Engineer: The target is bacterial cyclic pyranopterin monophosphate synthase.

Target sequence: MARKSSAKQPAAEKPAAKLSHLGAGGEARMVDVSGKDTTERVAVAEGHIVMQTETLDIVLNGNAVKGDVLGAARIAGIMAAKRTHQLIPLCHPLPITKVAIDIEPDHRLPGFVVQATVKVTGQTGVEMEALTAASVACLTIYDMVKAVEKGMRIEGIRLLEKTGGKSGTYRAEGHEPNEKSSKG

Starting minibinder sequence: MSEEEEDERFLRELDEIMERLKQLKEDVEQFVKDPSPDAERVREAFIRQFQSILEDLIELLQRRMRR

The predicted pose of the binder on its target:
């Protein structure tokens, strides 16, 4: 009654030779798609960092502290987007044309809403880059503010939008496309 | 509960998350070699898995940073 599939995928059988020559077939497809279907692809991801109202006020009212926190979080998110390909091979190094990290206070949370917008002109979307950027920006805010409040929570990491490409547009429920990014 | 024991637990939990990322990476590499007719659905599933891994990593890092 063994319903196991073949015991072991014989990756050792032809891993090196097929991997090398797969590049020829895969390379031809990649070149073909990039040459004909070069579109602007956009992904937006979001994250929230929740803190006490008192902590939010401290960050917002401390000019030097606010500048350091938001600036560092923006830089970290941008770098993370550009380095995502080092973590996930699906993301070959892409010619990312824009990374924007928008950090806005939200007194209802309370805390900050972080949105990462990543654009590429090419054949592959940048969803993972946007998710990574939002996540790292949130972590940077946490790290810089934790001396004031260790109990902050990062939550709501999710993809809000993707546009471009053959598969069409995705938008998370409730997200409105506020950024007019059709101008490359 | 000593800091050493907390460090070891953190590293074990981090290793588990990194193993999930490694498995996702290997699954993606296999997909690139043998794309399916449902390539967009498969790519969306990979993105969902990556999002879940990020959420768990963030939770782990926040618990560590609270200490």
């Amino acid at each position: 009654m063994a319903r196991k599939s073949s015991a072991k995928q014989p990756a050792a059988e032809k891993p090196a030779a097929k991997l090398s020559h797969l590049g020829a077939g895969g390379e031809a497809r990649m070149v073909d798609v990039s040459g004909k279907d070069t579109t602007e692809r956009v992904a937006v991801a979001e994250g929230h960092i929740v803190m006490q109202t008192e902590t939010l006020d401290i960050v917002l009212n401390g000019n030097a502290v606010k500048g350091d926190v938001l600036g560092a979080a923006r830089i970290a998110g941008i770098m993370a987007a550009k380095r995502t390909h080092q973590l996930i091979p699906l993301c070959h190094p892409l010619p990312i044309t824009k990374v924007a990290i928008d950090i806005e206070p939200d007194h209802r949370l309370p805390g900050f809403v972080v949105q990462a917008t990543v654009k590429v002109t090419g054949q592959t979307g940048v969803e993972m880059e946007a998710l990574t950027a939002a996540s790292v920006a949130c972590l940077t805010i946490y790290d810089m503010v934790k001396a004031v409040e260790k109990g902050m929570r990062i939550e709501g990491i999710r993809l809000l939008e993707k546009t471009g490409g053959k598969s069409g547009t995705y938008r998370a429920e409730g997200h409105e496309p506020n950024e007019k990014s059709s101008k490359g | 509960m000593s800091e050493e024991e907390e460090d070891e637990r953190f590293l074990r939990e981090l290793d588990e998350i990194m193993e999930r990322l490694k498995q996702l990476k290997e699954d993606v590499e296999q997909f690139v070699k043998d794309p399916s007719p449902d390539a967009e659905r498969v790519r969306e599933a990979f993105i969902r898995q990556f999002q879940s891994i990020l959420e768990d990593l963030i939770e782990l890092l926040q618990r560590r940073m609270r200490r």

Analyst: Every structure and outcome here comes from a structural model, so the effects are plausible predictions that remain unverified.

Engineer: What does K25Q/P35Y do to the starting design?

Analyst: Computed binding goes down. The substitutions remove a positive charge from the binder's first helix and a rigid proline from its loop. Neither design settles into a reliable position on the target, so contacts offer no explanation. The starting design remains the template.

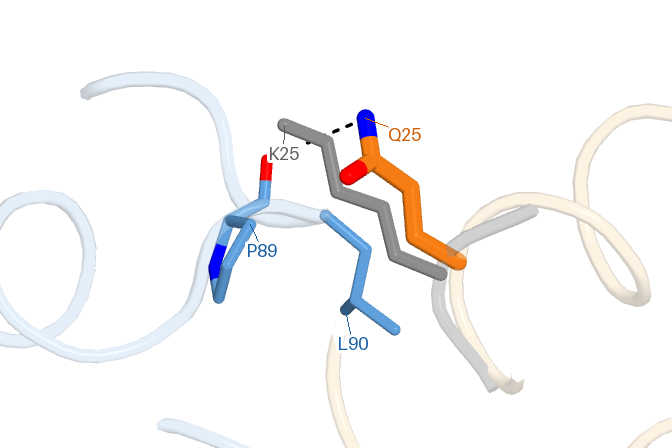
K25Q near target Pro89 and Leu90, with the old binder laid onto the new pose, the old side chain gray, the new one orange and target residues blue. These views use one predicted model apiece and draw its polar contacts as dashes; the text goes by what most predictions agree on, which may be fewer bonds.

Engineer: How about V28I/K33V/L54F/R67A?

Analyst: It scores below the template and is dropped. Two hydrophobic side chains grow, one in each helix, and two positive charges disappear. The binding mode is still uncertain, so I cannot trace the decline to any one substitution.

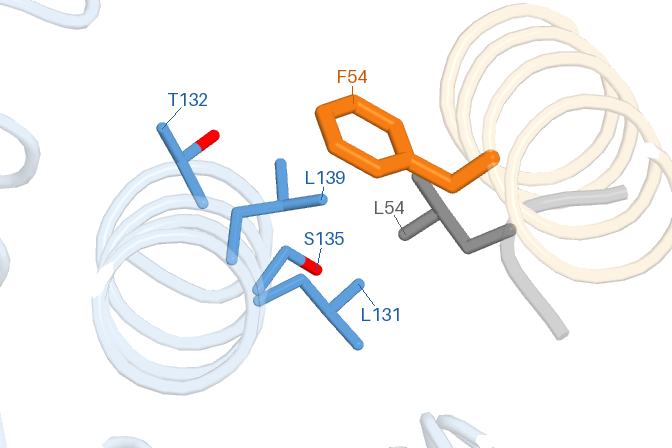
L54F with target Leu131, Thr132, Ser135 and Leu139.

Engineer: And K25R/F50Y?

Analyst: That is a predicted gain, and it becomes the template. The binder now has a defined pose. In its first helix, Arg25 rests against the target's loop residue Pro89. In its second, Tyr50 lies against target Ile88 and Met128 and hydrogen-bonds to Thr132. Tyrosine keeps the aromatic ring and adds a hydroxyl, which plausibly suits a greasy patch with a polar partner in it, although the two substitutions share the credit.

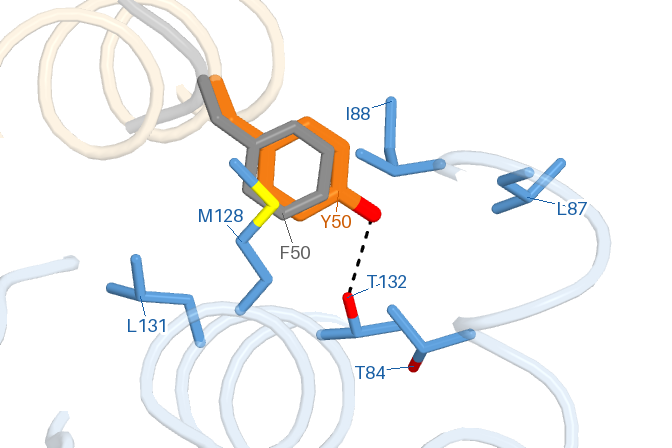
F50Y with target Thr84, Leu87, Ile88, Met128, Leu131 and Thr132.

Engineer: What happens with L24F/E55W/Q62E/M65A?

Analyst: Computed binding falls sharply and the pose becomes unreliable, so the template stays. There, binder Leu24 touches target Ile88, Met65 lies against Tyr142 and Lys146, and Gln62 hydrogen-bonds to the backbone of Met152 and Ile154. Glutamate cannot donate hydrogen bonds as glutamine does, and alanine lacks methionine's reach. The larger rings at binder positions 24 and 55 may also fit poorly.

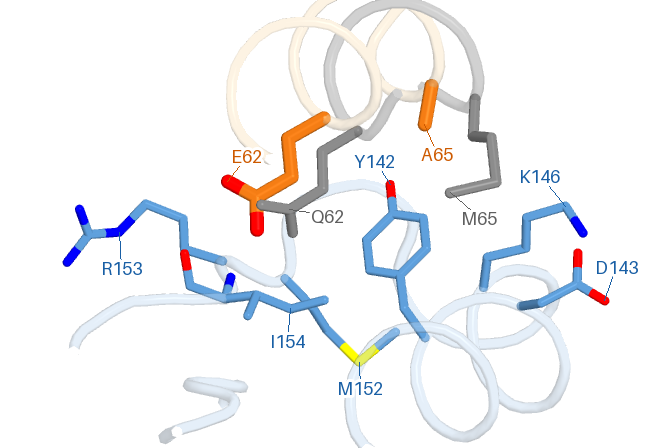
Q62E/M65A laid onto the earlier pose, near target Tyr142, Lys146, Met152 and Ile154.

Engineer: What about E40D/E55D, which keeps both charges?

Analyst: The variant is predicted to bind more weakly and is set aside. In the template, binder Glu40 forms a salt bridge with target Lys162, while Glu55 only grazes Ile157. Aspartate has a shorter reach and favors helices less. Either could matter, but the variant has no dependable pose to show which.

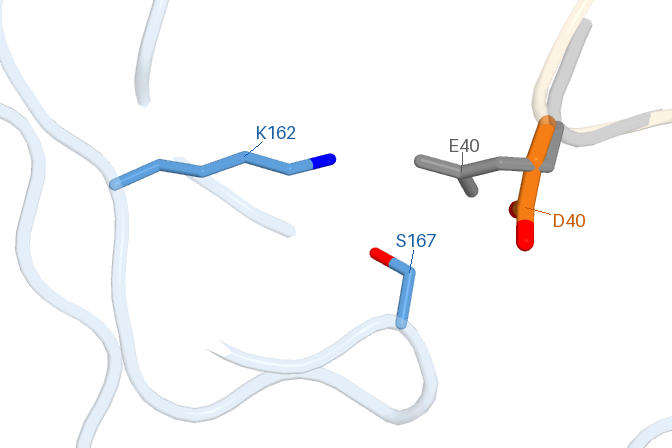
E40D laid onto the earlier pose, with target Lys162 and Ser167.

Engineer: How does R43D/I47L/L61E/R66I fare?

Analyst: It brings a large predicted loss, leaves no clear binding mode and is discarded. Binder Arg43 has a salt bridge to target Glu127 and hydrogen bonds to Thr124 and the Gly125 backbone, so aspartate would put like charges together. Binder Leu61 rests on target Leu139, an unwelcoming neighbor for glutamate. Both are likely liabilities, though neither is separated from the other substitutions.

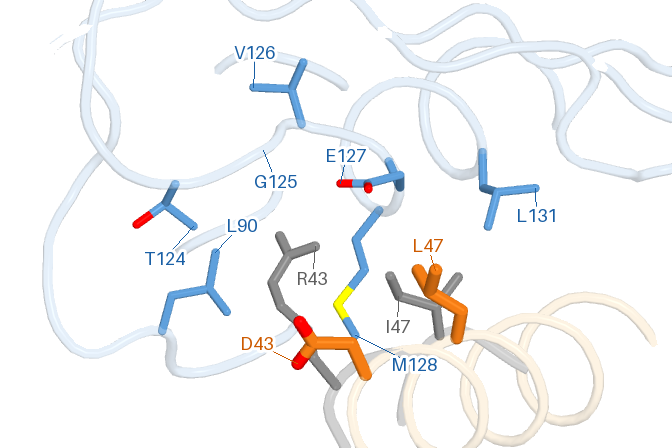
I47L/R43D near target Thr124, Gly125, Glu127 and Met128.

Engineer: And Q62A alone?

Analyst: It is predicted to diminish binding, so Gln62 stays in the template. Alanine cannot make glutamine's hydrogen bonds to the target's Met152 and Ile154 backbone, and it offers less surface to Tyr142 and Arg153. The pose turns uncertain, suggesting that this template depends on those contacts.

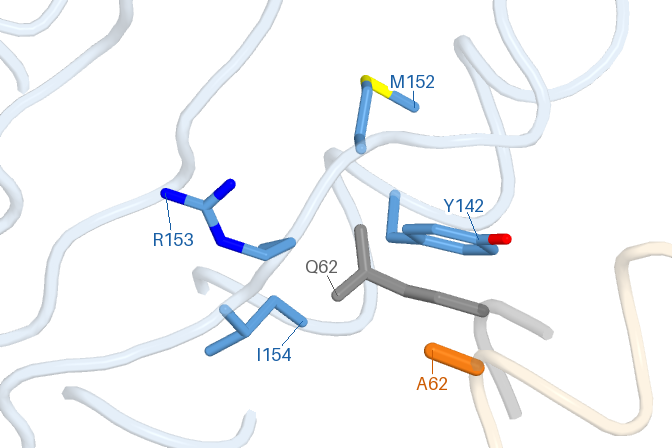
Q62A with target Tyr142, Met152, Arg153 and Ile154.

Engineer: What comes of L11E/F46Q/E55Q/I58V?

Analyst: Computed binding goes up, and all four enter the template. Where binder Glu55 merely brushed target Ile157, Gln55 hydrogen-bonds to the backbone of Ile154, Gly156 and Ile157. An amide can both donate and accept, which suits exposed backbone. Binder Val58 keeps isoleucine's contacts with target Leu139, Ile154 and Ile157 but loses Ser135, while positions 11 and 46 have little or no contact.

Elsewhere, binder Tyr50 gains target Leu131, and the Glu40 salt bridge to target Lys162 goes. Gln55 is the likeliest contributor, but it is not isolated.

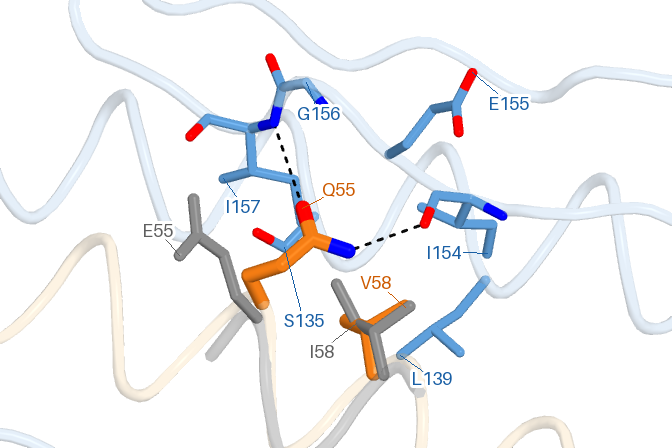
I58V/E55Q with target Ser135, Leu139, Ile154, Gly156 and Ile157.

Engineer: Does E29D change anything?

Analyst: It scores about level with the template, which is kept. Binder Glu29 only skims target Pro89 and Cys91, and the shorter aspartate has no lasting contact. Such a marginal interaction probably contributes little.

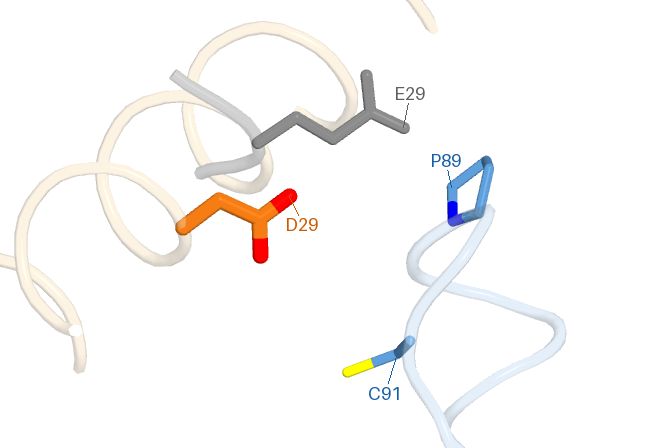
E29D with target Pro89 and Cys91.

Engineer: And M65D, near the end of the second helix?

Analyst: Computed binding is essentially unchanged, so Met65 stays. Methionine lies against target Tyr142 and Asp143. Aspartate keeps Tyr142, gives up Asp143, and adds a salt bridge to Lys146 and a backbone hydrogen bond to Lys150. The new polar contacts may simply offset the lost nonpolar surface.

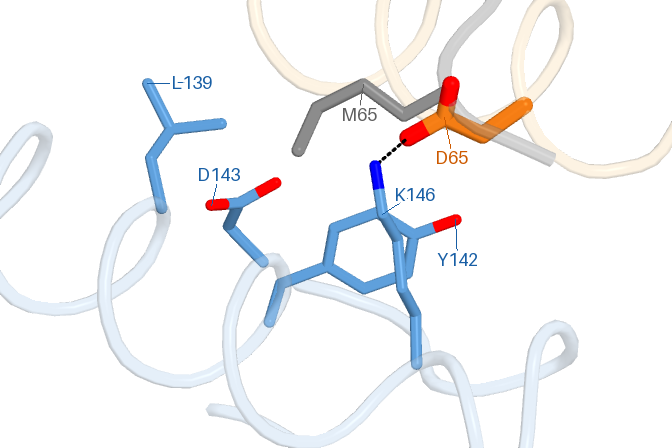
M65D with target Leu139, Tyr142, Asp143 and Lys146.

Engineer: What does I47V do?

Analyst: It is predicted to boost binding and is carried forward. Binder Ile47 touches target Glu127 and Met128, whereas valine, one carbon smaller, keeps only Glu127. The contacts alone do not explain the gain. Perhaps less bulk lets the second helix sit more comfortably against the target's helix.

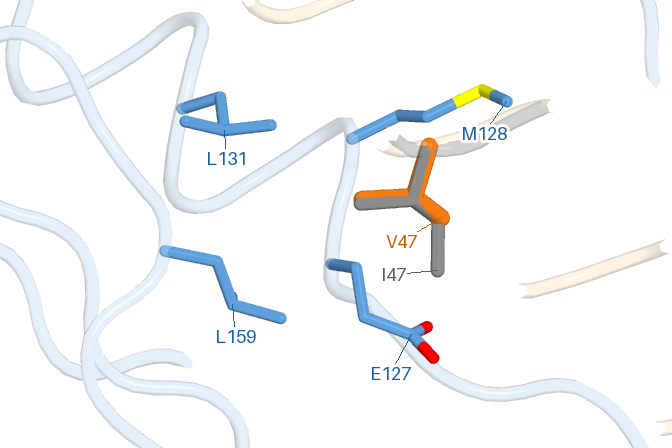
I47V with target Glu127, Met128, Leu131 and Leu159, the old binder laid onto the new pose.

Engineer: What about Q62A/R66A?

Analyst: This variant scores above the template and replaces it. Binder Ala62 loses the hydrogen bonds to target Met152 and Ile154 but sits against Tyr142, with a backbone hydrogen bond to it. Binder Ala66 still touches target Lys150, without arginine's hydrogen bond. Binder Gln55 picks up contacts with target Glu155 and Gly156.

Q62A alone was a predicted loss on an earlier template. Gln55 may now hold that stretch of target backbone well enough to make Gln62 dispensable, or R66A may supply the benefit.

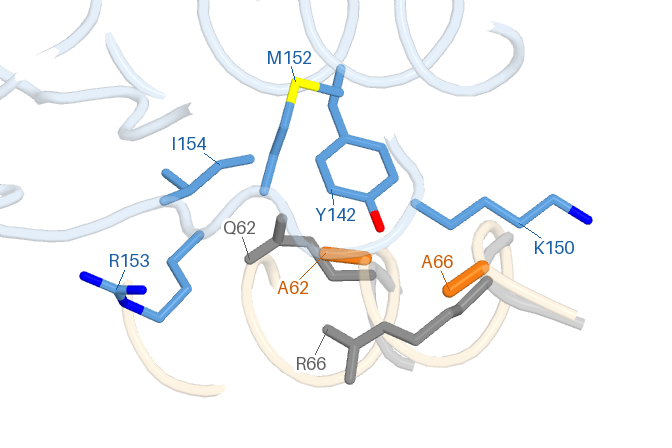
Q62A/R66A with target Tyr142, Lys150, Met152 and Ile154.

Engineer: How does R25F/V47Y compare?

Analyst: It scores far below the template, has no trustworthy pose and is not kept. Binder Arg25 lies along target Ile88 and Pro89, and a rigid ring may not follow that loop as well. Tyrosine is also much larger than binder Val47, which sits against target Glu127. Crowding would fit the earlier gain from I47V, but either substitution could be responsible.

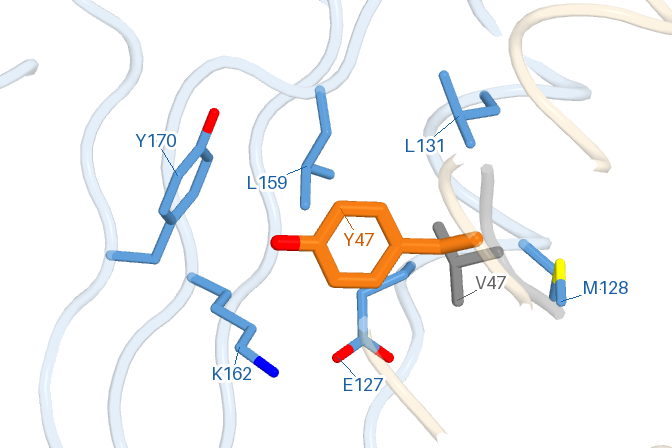
V47Y near target Glu127, Met128, Leu131 and Leu159.

Engineer: And L54I/Q55F?

Analyst: It is predicted to bind much more weakly, so the template stands. Binder Phe55 still touches target Glu155 and Ile157, but cannot make glutamine's hydrogen bonds to the backbone of Ile154, Gly156 and Ile157. Binder Ile54 keeps target Ser135 and loses leucine's contact with Leu131. The missing hydrogen bonds seem the larger cost, though the altered packing could add to it.

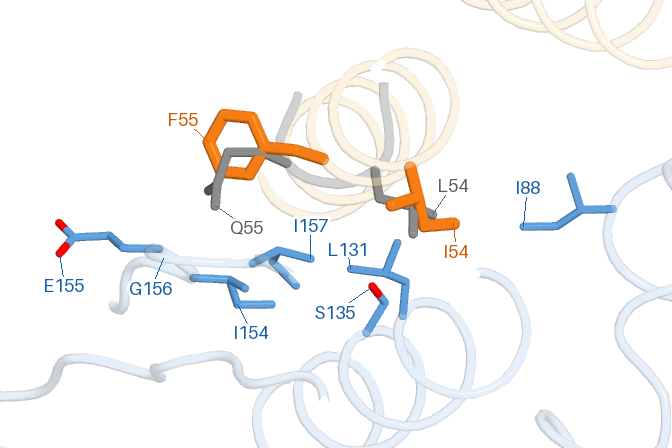
Q55F/L54I with target Leu131, Ser135, Ile154, Gly156 and Ile157.

Engineer: What is the result of D15G/E29A/V32F/L60V?

Analyst: A predicted gain, making this the new template. None of the four new side chains keeps up a contact with the target, and of the old ones only Glu29 even brushed it, at Pro89. The pose shifts, and binder Ala66 gains a backbone hydrogen bond to target Lys150. Any benefit is probably indirect, perhaps through how the binder's helices fit together.

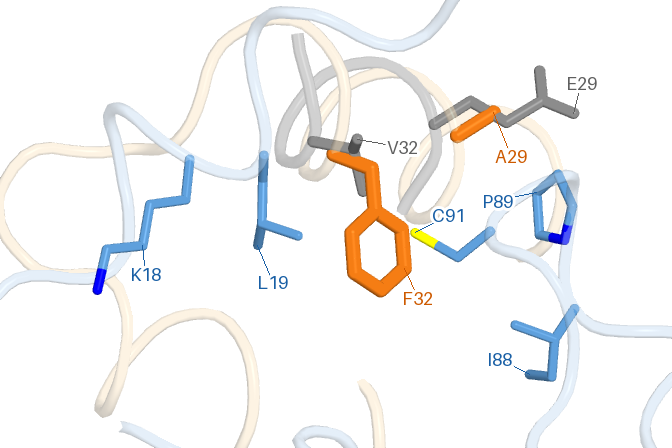
V32F/E29A with target Lys18, Leu19, Ile88, Pro89 and Cys91.

Engineer: What about F31A/D56S?

Analyst: The variant is predicted to bind more tightly, and both substitutions join the template. One removes a large ring from the first helix and the other a negative charge from the second. Neither position holds a contact with the target before or after. The pose moves again, but the contacts leave the gain unexplained.

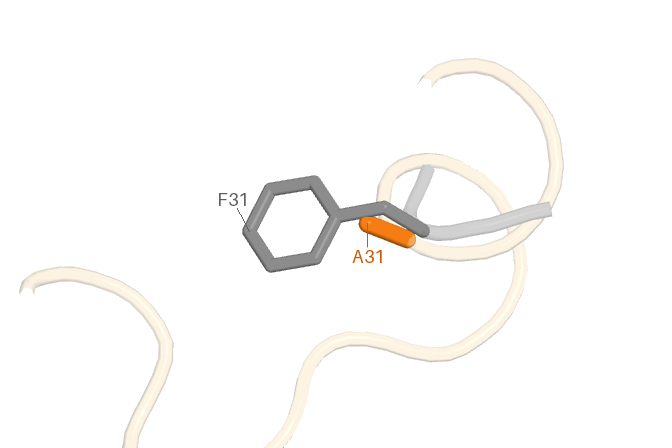
F31A, with no target residue close enough to be drawn.

Engineer: What does A62I do?

Analyst: Computed binding stays about the same, and Ala62 is retained. Isoleucine preserves the packing and backbone hydrogen bond with target Tyr142 and also reaches Arg153, while binder Val58 regains target Ile157. The site apparently has room for a medium aliphatic side chain without rewarding it.

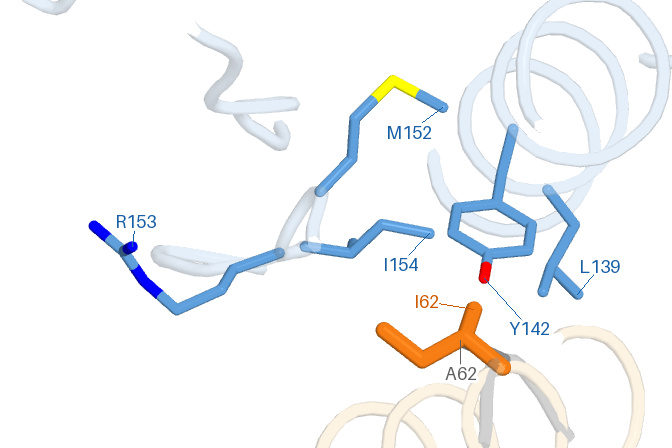
A62I with target Leu139, Tyr142, Met152, Arg153 and Ile154.

Engineer: And V28Y/E40L/Q55I/A62F?

Analyst: Computed binding drops steeply, the pose is no longer well defined, and the template is unchanged. Isoleucine cannot reproduce binder Gln55's hydrogen bonds to the target backbone. Aromatic rings also replace binder Val28, against target Ile88, and Ala62, against target Tyr142, and may crowd those sites. Binder Glu40 hardly reaches target Lys162, so its replacement probably matters less.

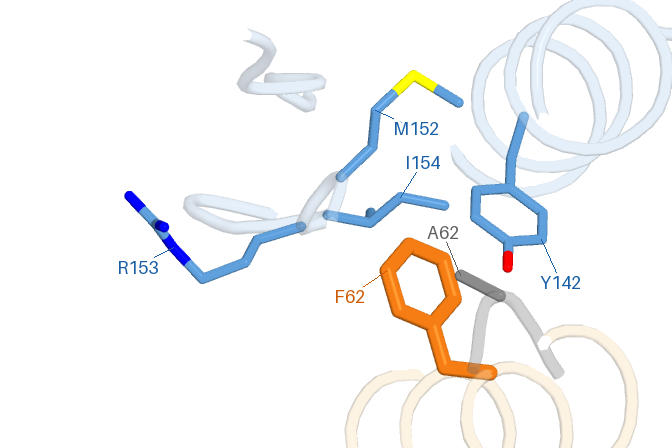
A62F with target Tyr142, Met152, Arg153 and Ile154.

Engineer: Which design is best overall?

Analyst: The template that emerges from F31A/D56S. It scores far above the starting design, and its interface is predicted with confidence.

Final sequence: MSEEEEDERFERELGEIMERLKQLREDVAQAFKDPSPDAERVREAQVRQYQSILQSLVEVLARRMAR

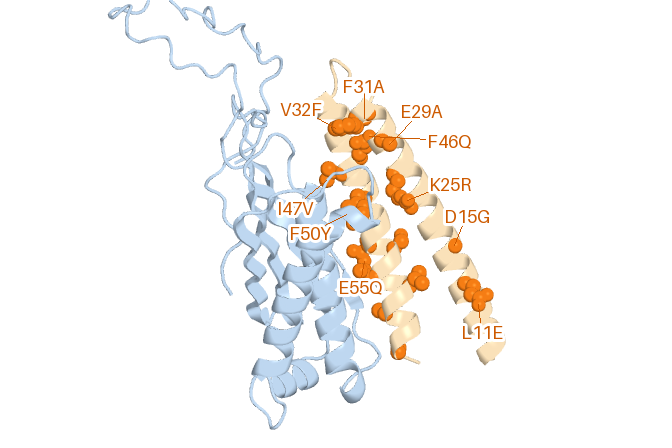
The final complex, with the target pale blue, the binder pale orange and the side chains that differ from the start as orange spheres.

Engineer: So what does this target want from a binder?

Analyst: The predictions favor one helix carrying most of the interface, with well-placed polar groups among modest hydrophobic ones. Binder Arg43 supplies a positive charge for target Glu127. Tyr50 offers a ring to target Ile88, Met128 and Leu131 and a hydroxyl to Thr132. Binder Gln51 and Gln55 present amides to the target backbone, the former at Leu159 and the latter at Ile154, Gly156 and Ile157.

Around these, the model favors a compact valine at binder position 47, and Leu54, Val58 and Leu61 cover target Leu131, Ser135, Leu139 and Ile154. Beside target Tyr142, alanine or isoleucine serves at binder position 62 in the later templates, and methionine or aspartate serves at 65. From the first helix, Leu24, Arg25 and Val28 meet the target's loop at Ile88.

The predictions argue against hydrophobic replacements for Gln55, acids at binder positions 43 and 61, and large rings at 47 and 62. Those warnings come from combined substitutions, so each is an inference. More contacts do not always raise computed binding, and positions away from the interface can matter too.